# Designing a minibinder against a DUF1203 domain-containing protein

The target was a DUF1203 domain-containing protein from Acidobacteriota.

Target sequence: MVPFFRVAGIPADLARQTRATLKSPQYGHPAHVETAAGYGPCRSCLATFAEGQEDRILFTYDPFAGVDPYPSPGPVFIHREDCPTWEAETFPPTLRSLPLTFEGYGDDRWIVARERVADGEVEAAIERLFAEPAVRYVHVRNTEAGCFIARVERVG

Starting binder: GFDFEEVFDVAKDIFDDEEEARRFLRRVKGFPDFEELMEVLEENKDADEDELFDLIIHATFRGKNI

The two are predicted to dock like this:
């Protein structure tokens, strides 16, 4: 199958800046460092944390930056230590077992369609959302907390 | 514990504007613990809206799965 989507975590330079300063890039206030409790995930590499074994940084990030001039920041985690940045035409494998909800958006921050992902069937959910012409991009969000995890773009 | 009107009164004092206080509280809706929200507000009356938001986010989501 030809890939029809690309998944990206938060921008690499933003993650690097946050690790270097330990300040929220959104407002410049101190970020919170903690030992990971639970799976996370990290919003840079889009992998789950090893509970009790890794440190992570909690800060605020606006997933609508560049789409809507009014800030709408929410909580994100990244590894305290340097880690790769995920940006690829495949879905991050470690996220498949998490409780995920996909939100499809138009040219702005208004939700056009929403789908709770069943049984790790992430590709089918993305395909259904992008079959709707009004959906321009998709957010991967935690089903329980609603927090932003990753952005999905249409390819082609 | 605290109720919405008590939290709202403190928020109005911080923002010095009723509509701005309501808008801020809607930004942080879904926080289950008004006692924790009130504690952040009371301890940080000189903080601006963005600092308060970051503090509330940290208090709410540290140690969680999100």
């Amino acid at each position: 199958m030809v890939p029809f989507f690309r998944v990206a975590g938060i921008p690499a330079d933003l993650a690097r800046q946050t690790r270097a300063t330990l300040k929220s890039p959104q407002y410049g206030h101190p970020a919170h460092v903690e030992t990971a409790a639970g799976y996370g995930p990290c919003r840079s590499c889009l992998a789950t944390f090893a509970e009790g074994q890794e440190d992570r940084i909690l800060f605020t990030y606006d997933p609508f930056a560049g789409v809507d001039p009014y800030p709408s920041p929410g909580p994100v985690f990244i590894h305290r230590e340097d880690c790769p940045t995920w940006e690829a035409e495949t879905f991050p494998p470690t996220l498949r077992s998490l409780p995920l909800t996909f939100e499809g958006y138009g040219d702005d921050r208004w939700i056009v369609a929403r789908e709770r992902v069943a049984d790790g069937e992430v590709e089918a959910a993305i395909e259904r959302l992008f079959a709707e012409p009004a959906v321009r991009y998709v957010h991967v969000r935690n089903t329980e907390a609603g927090c932003f995890i990753a952005r999905v773009e249409r390819v082609g | 514990g605290f109720d919405f009107e008590e939290v709202f009164d403190v928020a109005k004092d911080i923002f010095d504007d009723e509509e701005e206080a309501r808008r801020f509280l809607r930004r942080v809706k879904g926080f289950p613990d008004f006692e924790e929200l009130m504690e952040v507000l009371e301890e940080n009356k000189d903080a601006d809206e963005d600092e308060l938001f970051d503090l509330i986010i940290h208090a709410t989501f540290r140690g969680k799965n999100i």

All structures and binding outcomes here were predicted by computer, not measured.

## Round 1

Binder His58, on the fourth helix, was changed to Ile. It had rested against target Ala31, His32 and Leu58. The predicted interaction matched that of the starting design, which remained the current lead.

Ile58 kept target His32 and Leu58 and exchanged Ala31 for Phe59, suggesting that a nonpolar side chain could substitute for the ring.

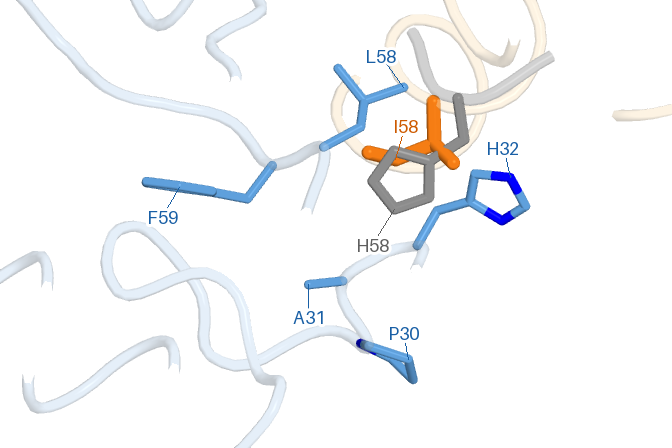
His58 to Ile near target Ala31, His32, Leu58 and Phe59, with the old side chain gray, the new one orange and target residues blue. Each close-up shows one of several predicted models, with close polar atoms joined by dashes; the text follows the consensus of the predictions, so the two can differ.

## Round 2

The replacements were Arg23 to Val, Phe53 to Leu and His58 to Gln. Arg23 had no lasting target contact, Phe53 lay against target Pro73, and His58 met the Ala31, His32 and Leu58 patch. This form was predicted to grip just as tightly and was not kept.

Leu53 lost Pro73 and Gln58 only grazed the surface. New contacts from binder Glu51, Asp54 and Leu55 to target Tyr27 or His29 may have compensated.

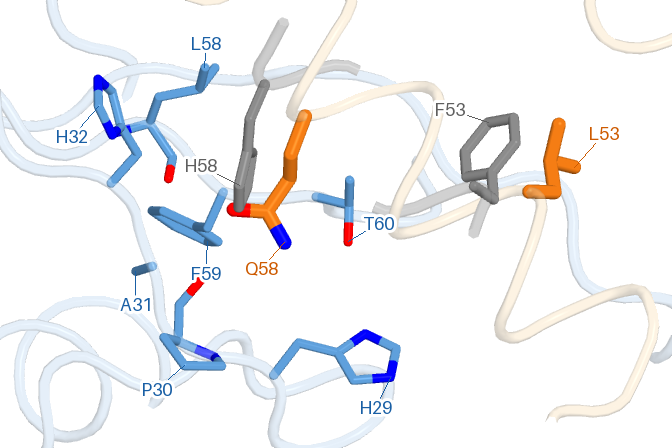
His58 to Gln and Phe53 to Leu, with target His29, His32, Leu58 and Thr60.

## Round 3

Next came Asp54 to Thr, His58 to Asp and Lys64 to Arg. Asp54 had hydrogen-bonded to target Thr60, His58 had covered its usual patch, and the Lys64 backbone had bonded to target Arg56. The predicted binding outlook was strongly negative, so all were dropped.

No reliable bound arrangement emerged. Removing the carboxylate at 54 or placing one beside greasy target Leu58 could each have hurt.

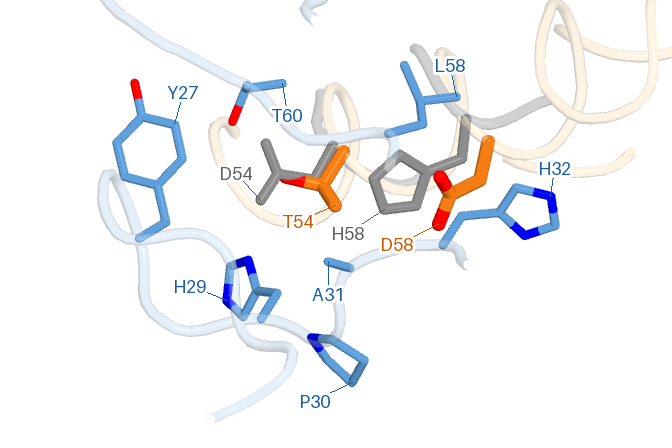
Asp54 to Thr and His58 to Asp, laid onto the earlier pose near target His29, His32, Leu58 and Thr60.

## Round 4

Leu55, a fourth-helix residue without a steady target partner, became Ile. Modelling suggested poorer binding, and Leu stayed.

Ile55 reached target His29, but binder Glu51 lost that residue and binder His58 lost target Ala31 and His32. Branching close to the backbone may have shifted how the helix sat.

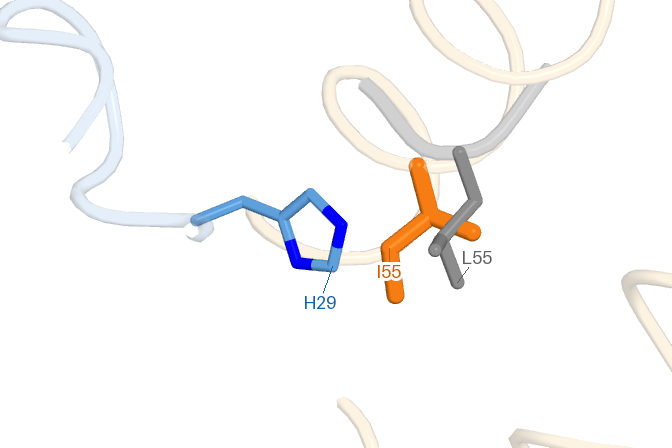
Leu55 to Ile beside target His29.

## Round 5

This round combined Asp48 to Gln, Ile57 to Leu and His58 to Trp. Asp48 had brushed target His29, Ile57 had sat on Thr60 and Pro75, and His58 on Ala31, His32 and Leu58. Computationally, the variant bound far less favorably than the current lead and was discarded.

Its placement was uncertain. Trp may have been too bulky, though reshaping position 57 could also have mattered.

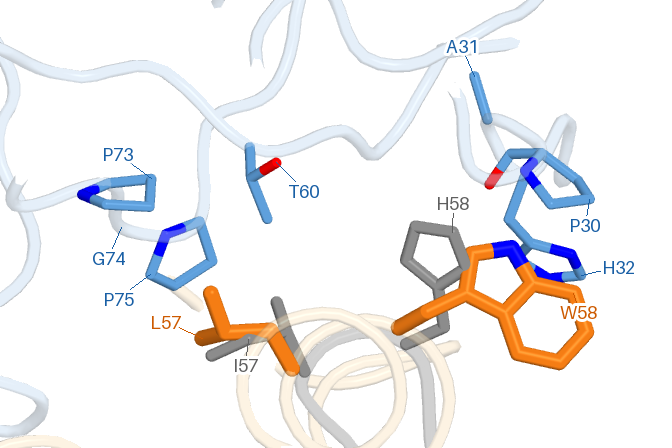
His58 to Trp and Ile57 to Leu, with target Ala31, His32, Thr60 and Pro75.

## Round 6

The replacements were Asp50 to Glu, Phe61 to Ile and Lys64 to Arg. Asp50 had touched target Tyr27, Phe61 had nestled among Leu58, Pro75 and Cys147, and Lys64 had a backbone bond to Arg56. The predicted interaction was much weaker, and the current lead stood.

The model could not place this binder confidently. Losing a broad ring from a nonpolar patch was a plausible cause, but was not tested separately.

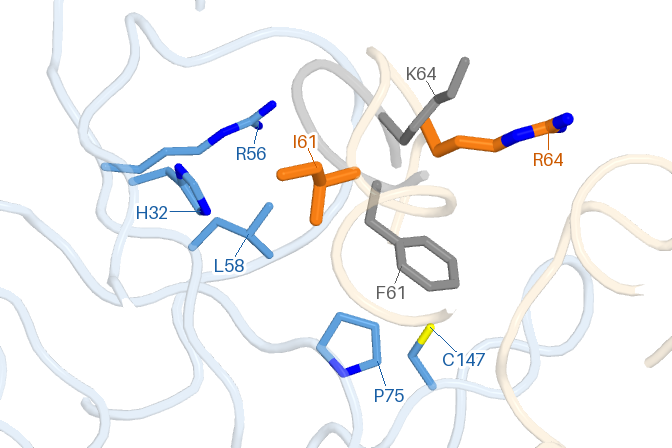
Phe61 to Ile and Lys64 to Arg, with target Arg56, Leu58, Pro75 and Cys147.

## Round 7

Binder Glu51, which leaned on target His29 from the fourth helix, became Tyr. This form was predicted to grip less tightly and was set aside.

With no dependable pose, the cause was unclear. A rigid ring may have suited this target loop less than a flexible acid.

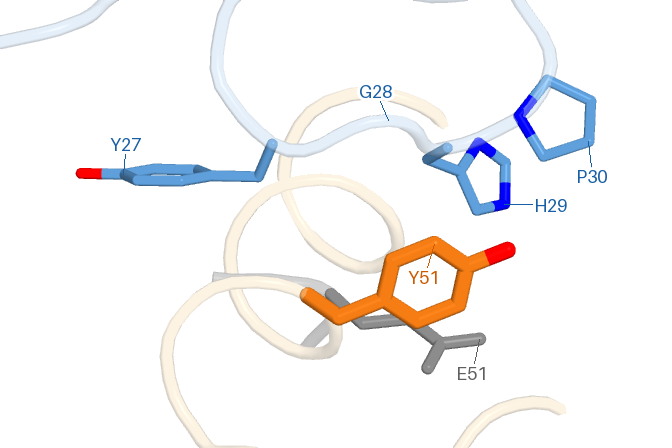
Glu51 to Tyr beside target Tyr27, Gly28, His29 and Pro30.

## Round 8

The binder's tail received Gly63 to Trp, Asn65 to Ser and Ile66 to Asp. Gly63 had a backbone bond to target Glu34, and Asn65 had engaged Gly38 and Tyr39. Ile66 had backbone bonds to Gly40 and Arg43, and lay against Pro75, Phe77, Ala145 and Cys147. The computed outlook was sharply negative, and none was retained.

No convincing complex formed in the model. Asp would put charge into a nonpolar site, while Trp would restrict a backbone that Gly left flexible.

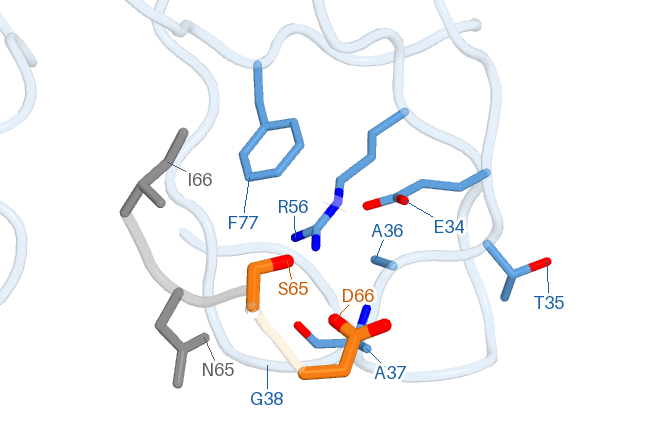
Ile66 to Asp and Asn65 to Ser, laid onto the earlier pose near target Glu34, Gly38, Arg56 and Phe77.

## Round 9

The replacements were Asp50 to Lys, Asp54 to Glu and Lys64 to Tyr. The old residues had contacted target Tyr27, Thr60 and Arg56, respectively. Modelling suggested better binding, and this variant became the current lead.

Glu54 kept the Thr60 bond and added bonds to the backbone of target Tyr27, Gly28 and His29, probably because its extra methylene brought the carboxylate within reach. Lys50 added target Pro71, while Tyr64 retained its backbone bond and settled against Phe77 and Ala145. The gain belonged to the set as a whole.

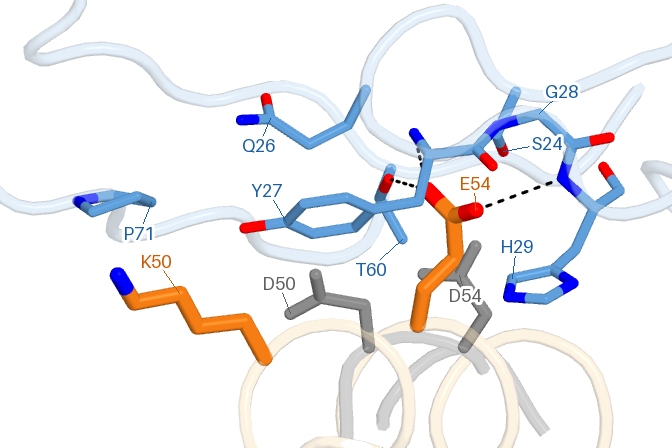
Asp54 to Glu and Asp50 to Lys, with target Ser24, Tyr27, His29, Thr60 and Pro71.

## Round 10

Binder Arg62, lying against target His32 just past the fourth helix, became Lys. Computationally, this bound far less favorably than the current lead, which stayed.

No trustworthy pose was found. The charge was unchanged, and the contacts did not explain so large a drop.

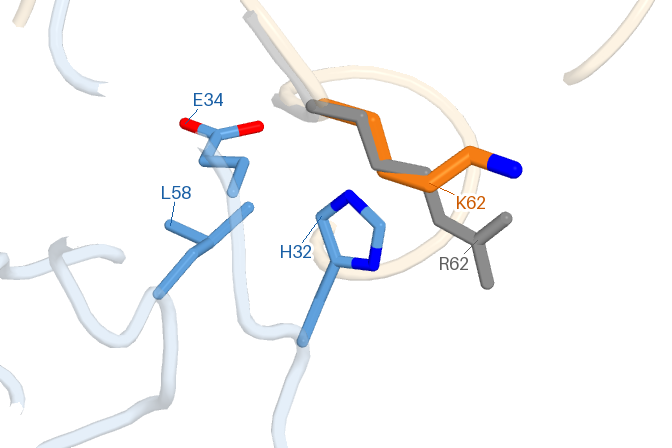
Arg62 to Lys near target His32, Glu34 and Leu58.

## Round 11

Next came Lys50 to Ile, Leu55 to Asp and Ile66 to Phe. Lys50 had touched target Tyr27 and Pro71, and Leu55 now touched His29. Ile66 had met Tyr39 and Asn142, with a backbone bond to Arg43. The predicted interaction was far weaker, so the set was dropped.

The binding mode was unresolved. Asp55 removed nonpolar surface and Phe66 may have crowded its site, but neither was isolated.

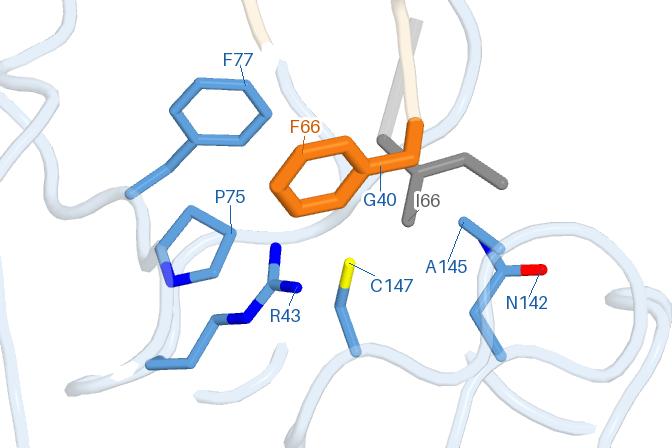
Ile66 to Phe among target Arg43, Pro75, Phe77, Asn142 and Cys147.

## Round 12

This round paired Glu51 to Thr with Phe61 to Gln and Ile66 to Leu. Glu51 had rested on target Tyr27, Phe61 on Leu58 and Pro75, and Ile66 on Tyr39 and Asn142. This form was predicted to grip much less tightly and went no further.

It lacked a credible pose. As in round 6, losing the ring at 61 was a suspect, here with a polar amide facing nonpolar partners.

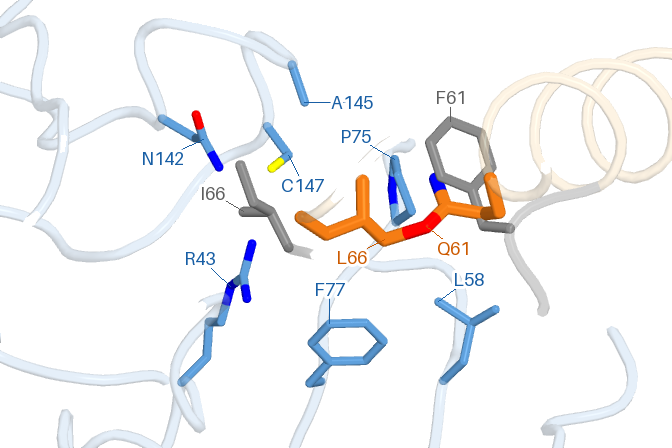
Ile66 to Leu and Phe61 to Gln, with target Leu58, Pro75, Phe77 and Cys147.

## Round 13

The replacements were His58 to Ile, Thr60 to Val and Arg62 to Lys. His58 now bonded to target Ser24 and the Pro30 backbone while touching His29 and Phe59. Binder Thr60 had no regular target contact, and Arg62 lay on target His32. The predicted outlook was positive, making this the current lead.

Ile58 sat against target His32 and Leu58, Lys62 kept His32, and Val60 stayed out of contact. On the first helix, binder Ile14 gained target Tyr27 and Pro73, and Phe15 gained Ser72.

Ile58 alone had been neutral in the starting design, and Lys62 alone strongly unfavorable. Their effects apparently depended on context, with Val60 perhaps adjusting the binder's own packing.

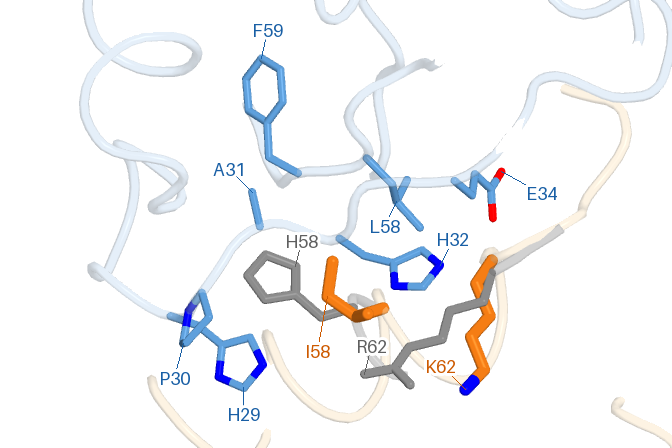
His58 to Ile and Arg62 to Lys, with target His29, His32, Glu34 and Leu58.

## Round 14

The fourth helix received Glu54 to Trp, Leu55 to His and Ile58 to Leu. Glu54 had bonded to target Ser24, Thr60 and the backbone from Tyr27 to His29. Leu55 had touched His29, and Ile58 had touched His32 and Leu58. Modelling suggested much poorer binding, and the current lead was kept.

No pose was well supported. Trp could not accept hydrogen bonds as the carboxylate had, which likely contributed.

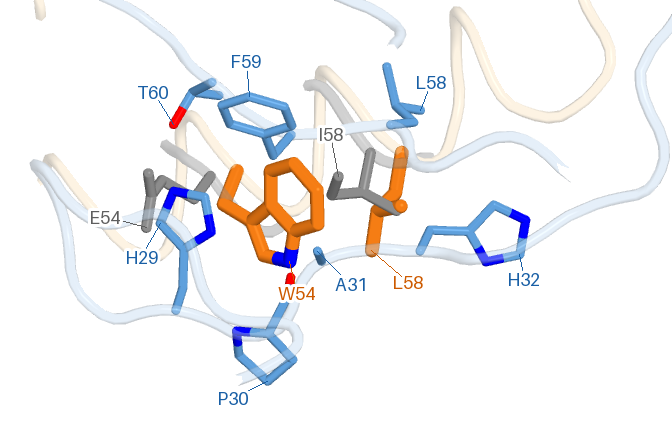
Glu54 to Trp and Ile58 to Leu, with target His29, His32, Leu58 and Thr60.

## Round 15

The replacements were Ile14 to Leu, Phe53 to Met and Glu54 to Leu. Ile14 and Phe53 had both contacted target Tyr27 and Pro73, while Glu54 held its hydrogen-bond network. Computationally, the variant bound far less favorably and was not adopted.

Its position on the target was uncertain. Leu54 would leave the loop's polar groups without their partner, though the other replacements may have added to the loss.

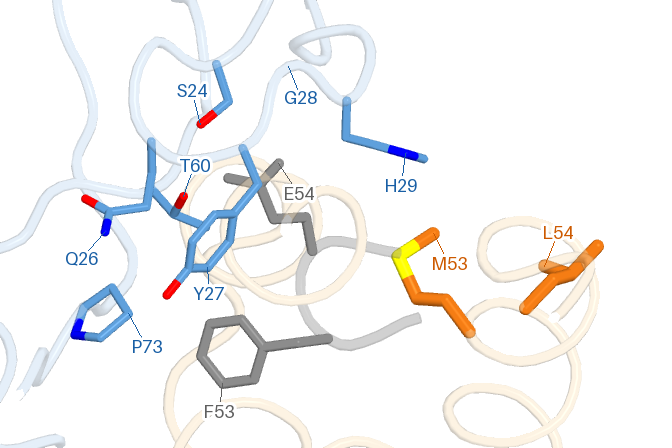
Glu54 to Leu and Phe53 to Met, laid onto the earlier pose near target Ser24, Tyr27, His29, Thr60 and Pro73.

## Round 16

Next came Ile14 to Tyr, Leu55 to Phe and Ile58 to Met. Ile14 had met target Tyr27 and Pro73, Leu55 had met His29, and Ile58 had met His32 and Leu58. The predicted interaction was much weaker than that of the current lead, which remained.

The model settled on no reliable complex. Larger or longer side chains may have overfilled a close fit.

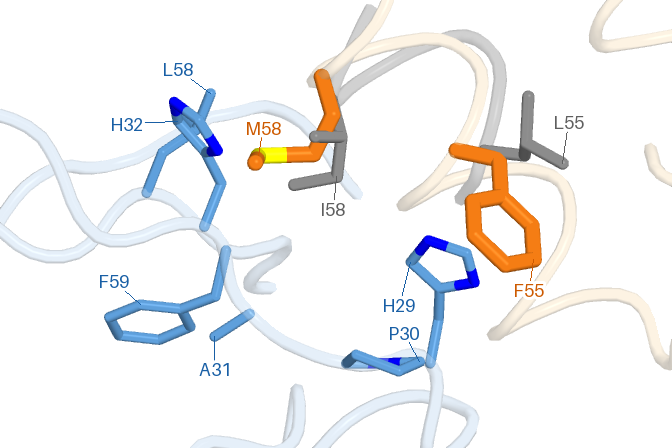
Ile58 to Met and Leu55 to Phe, laid onto the earlier pose near target His29, His32 and Leu58.

## Round 17

Binder Leu25, on the second helix and without steady target contact, became Val. This form was predicted to grip more tightly and became the current lead.

Val25 made no steady contact either. Binder Phe31 gained target Ala145, Phe53 gained Thr60 and Ile58 gained Ala31, although the Glu51 and Glu54 hydrogen bonds to target His29 and Thr60, respectively, were lost. The effect was presumably indirect, perhaps through repacking of the helices.

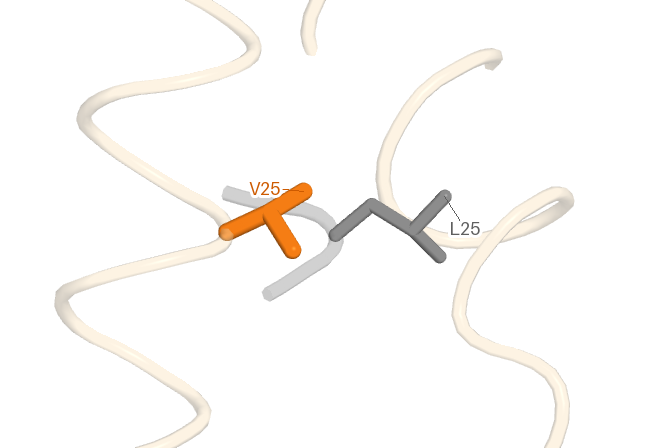
Leu25 to Val, with no target residue close enough to be drawn.

## Round 18

The replacements were Asp16 to Met, Glu20 to Asp and Asn65 to His. Asp16 had touched target Tyr70, Glu20 had touched Trp110, and Asn65 had lain along Gly38 while bonding to Tyr39 and Gly40. The predicted outlook was neutral, so the current lead stood.

Met16 kept target Tyr70, Asp20 bonded to Ser72 and formed a salt bridge with Arg109, and His65 added a bond to Glu144. Exposed polar pairs compete with water, which may explain why they brought no net gain.

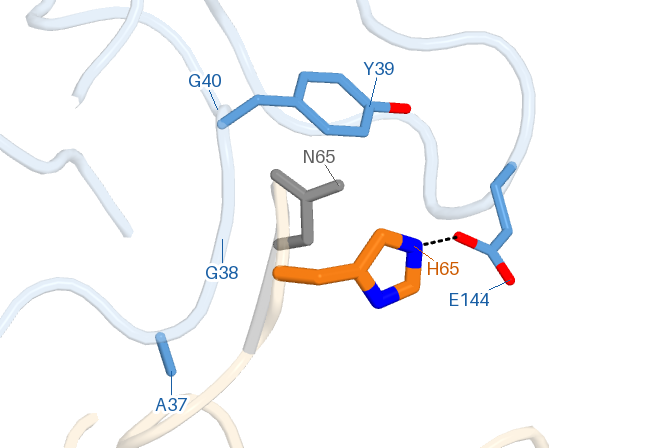
Asn65 to His beside target Gly38, Tyr39, Gly40 and Glu144.

## The overall best design

The round 17 design came out best, with far better predicted binding than the start and a confidently modelled interface. It carried Leu25 to Val, Asp50 to Lys, Asp54 to Glu, His58 to Ile, Thr60 to Val, Arg62 to Lys and Lys64 to Tyr.

Final binder: GFDFEEVFDVAKDIFDDEEEARRFVRRVKGFPDFEELMEVLEENKDADEKELFELIIIAVFKGYNI

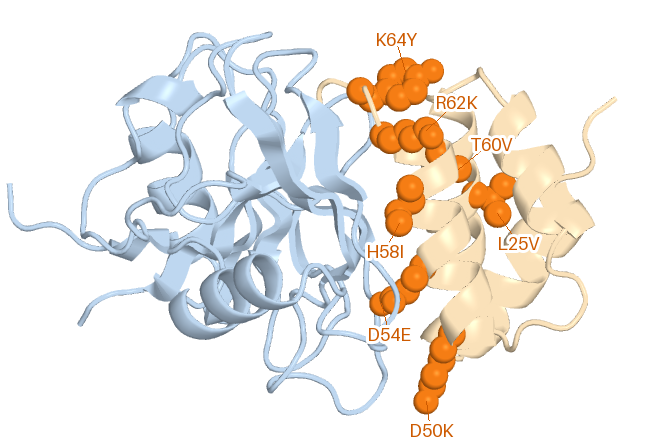
The final complex, with the target pale blue, the binder pale orange and side chains that differ from the start as orange spheres.

## What the predictions favored

The predictions favored an interface built on the binder's fourth helix and tail. Position 54 suited Glu, an acid long enough to reach target Ser24 and the Tyr27 to His29 backbone. Positions 57 and 58 suited compact nonpolar Ile, against target Pro75 and His32 respectively, and position 61 suited an aromatic ring over target Leu58, Pro75 and Cys147.

In the tail, the favored design kept flexible Gly63 and polar Asn65, used Tyr64, and set nonpolar Ile66 against target Pro75, Phe77 and Cys147, with backbone bonds along the way. Binder Ile14 and Phe15 added nonpolar cover around target Pro73, and Val25 showed that residues away from the interface could matter.

The predictions disfavored Tyr51 and Ile55 as single replacements. They also disfavored sets that removed the acid at 54 or the ring at 61, put Asp or Trp at 58, or replaced Ile66, although those combinations left individual blame uncertain.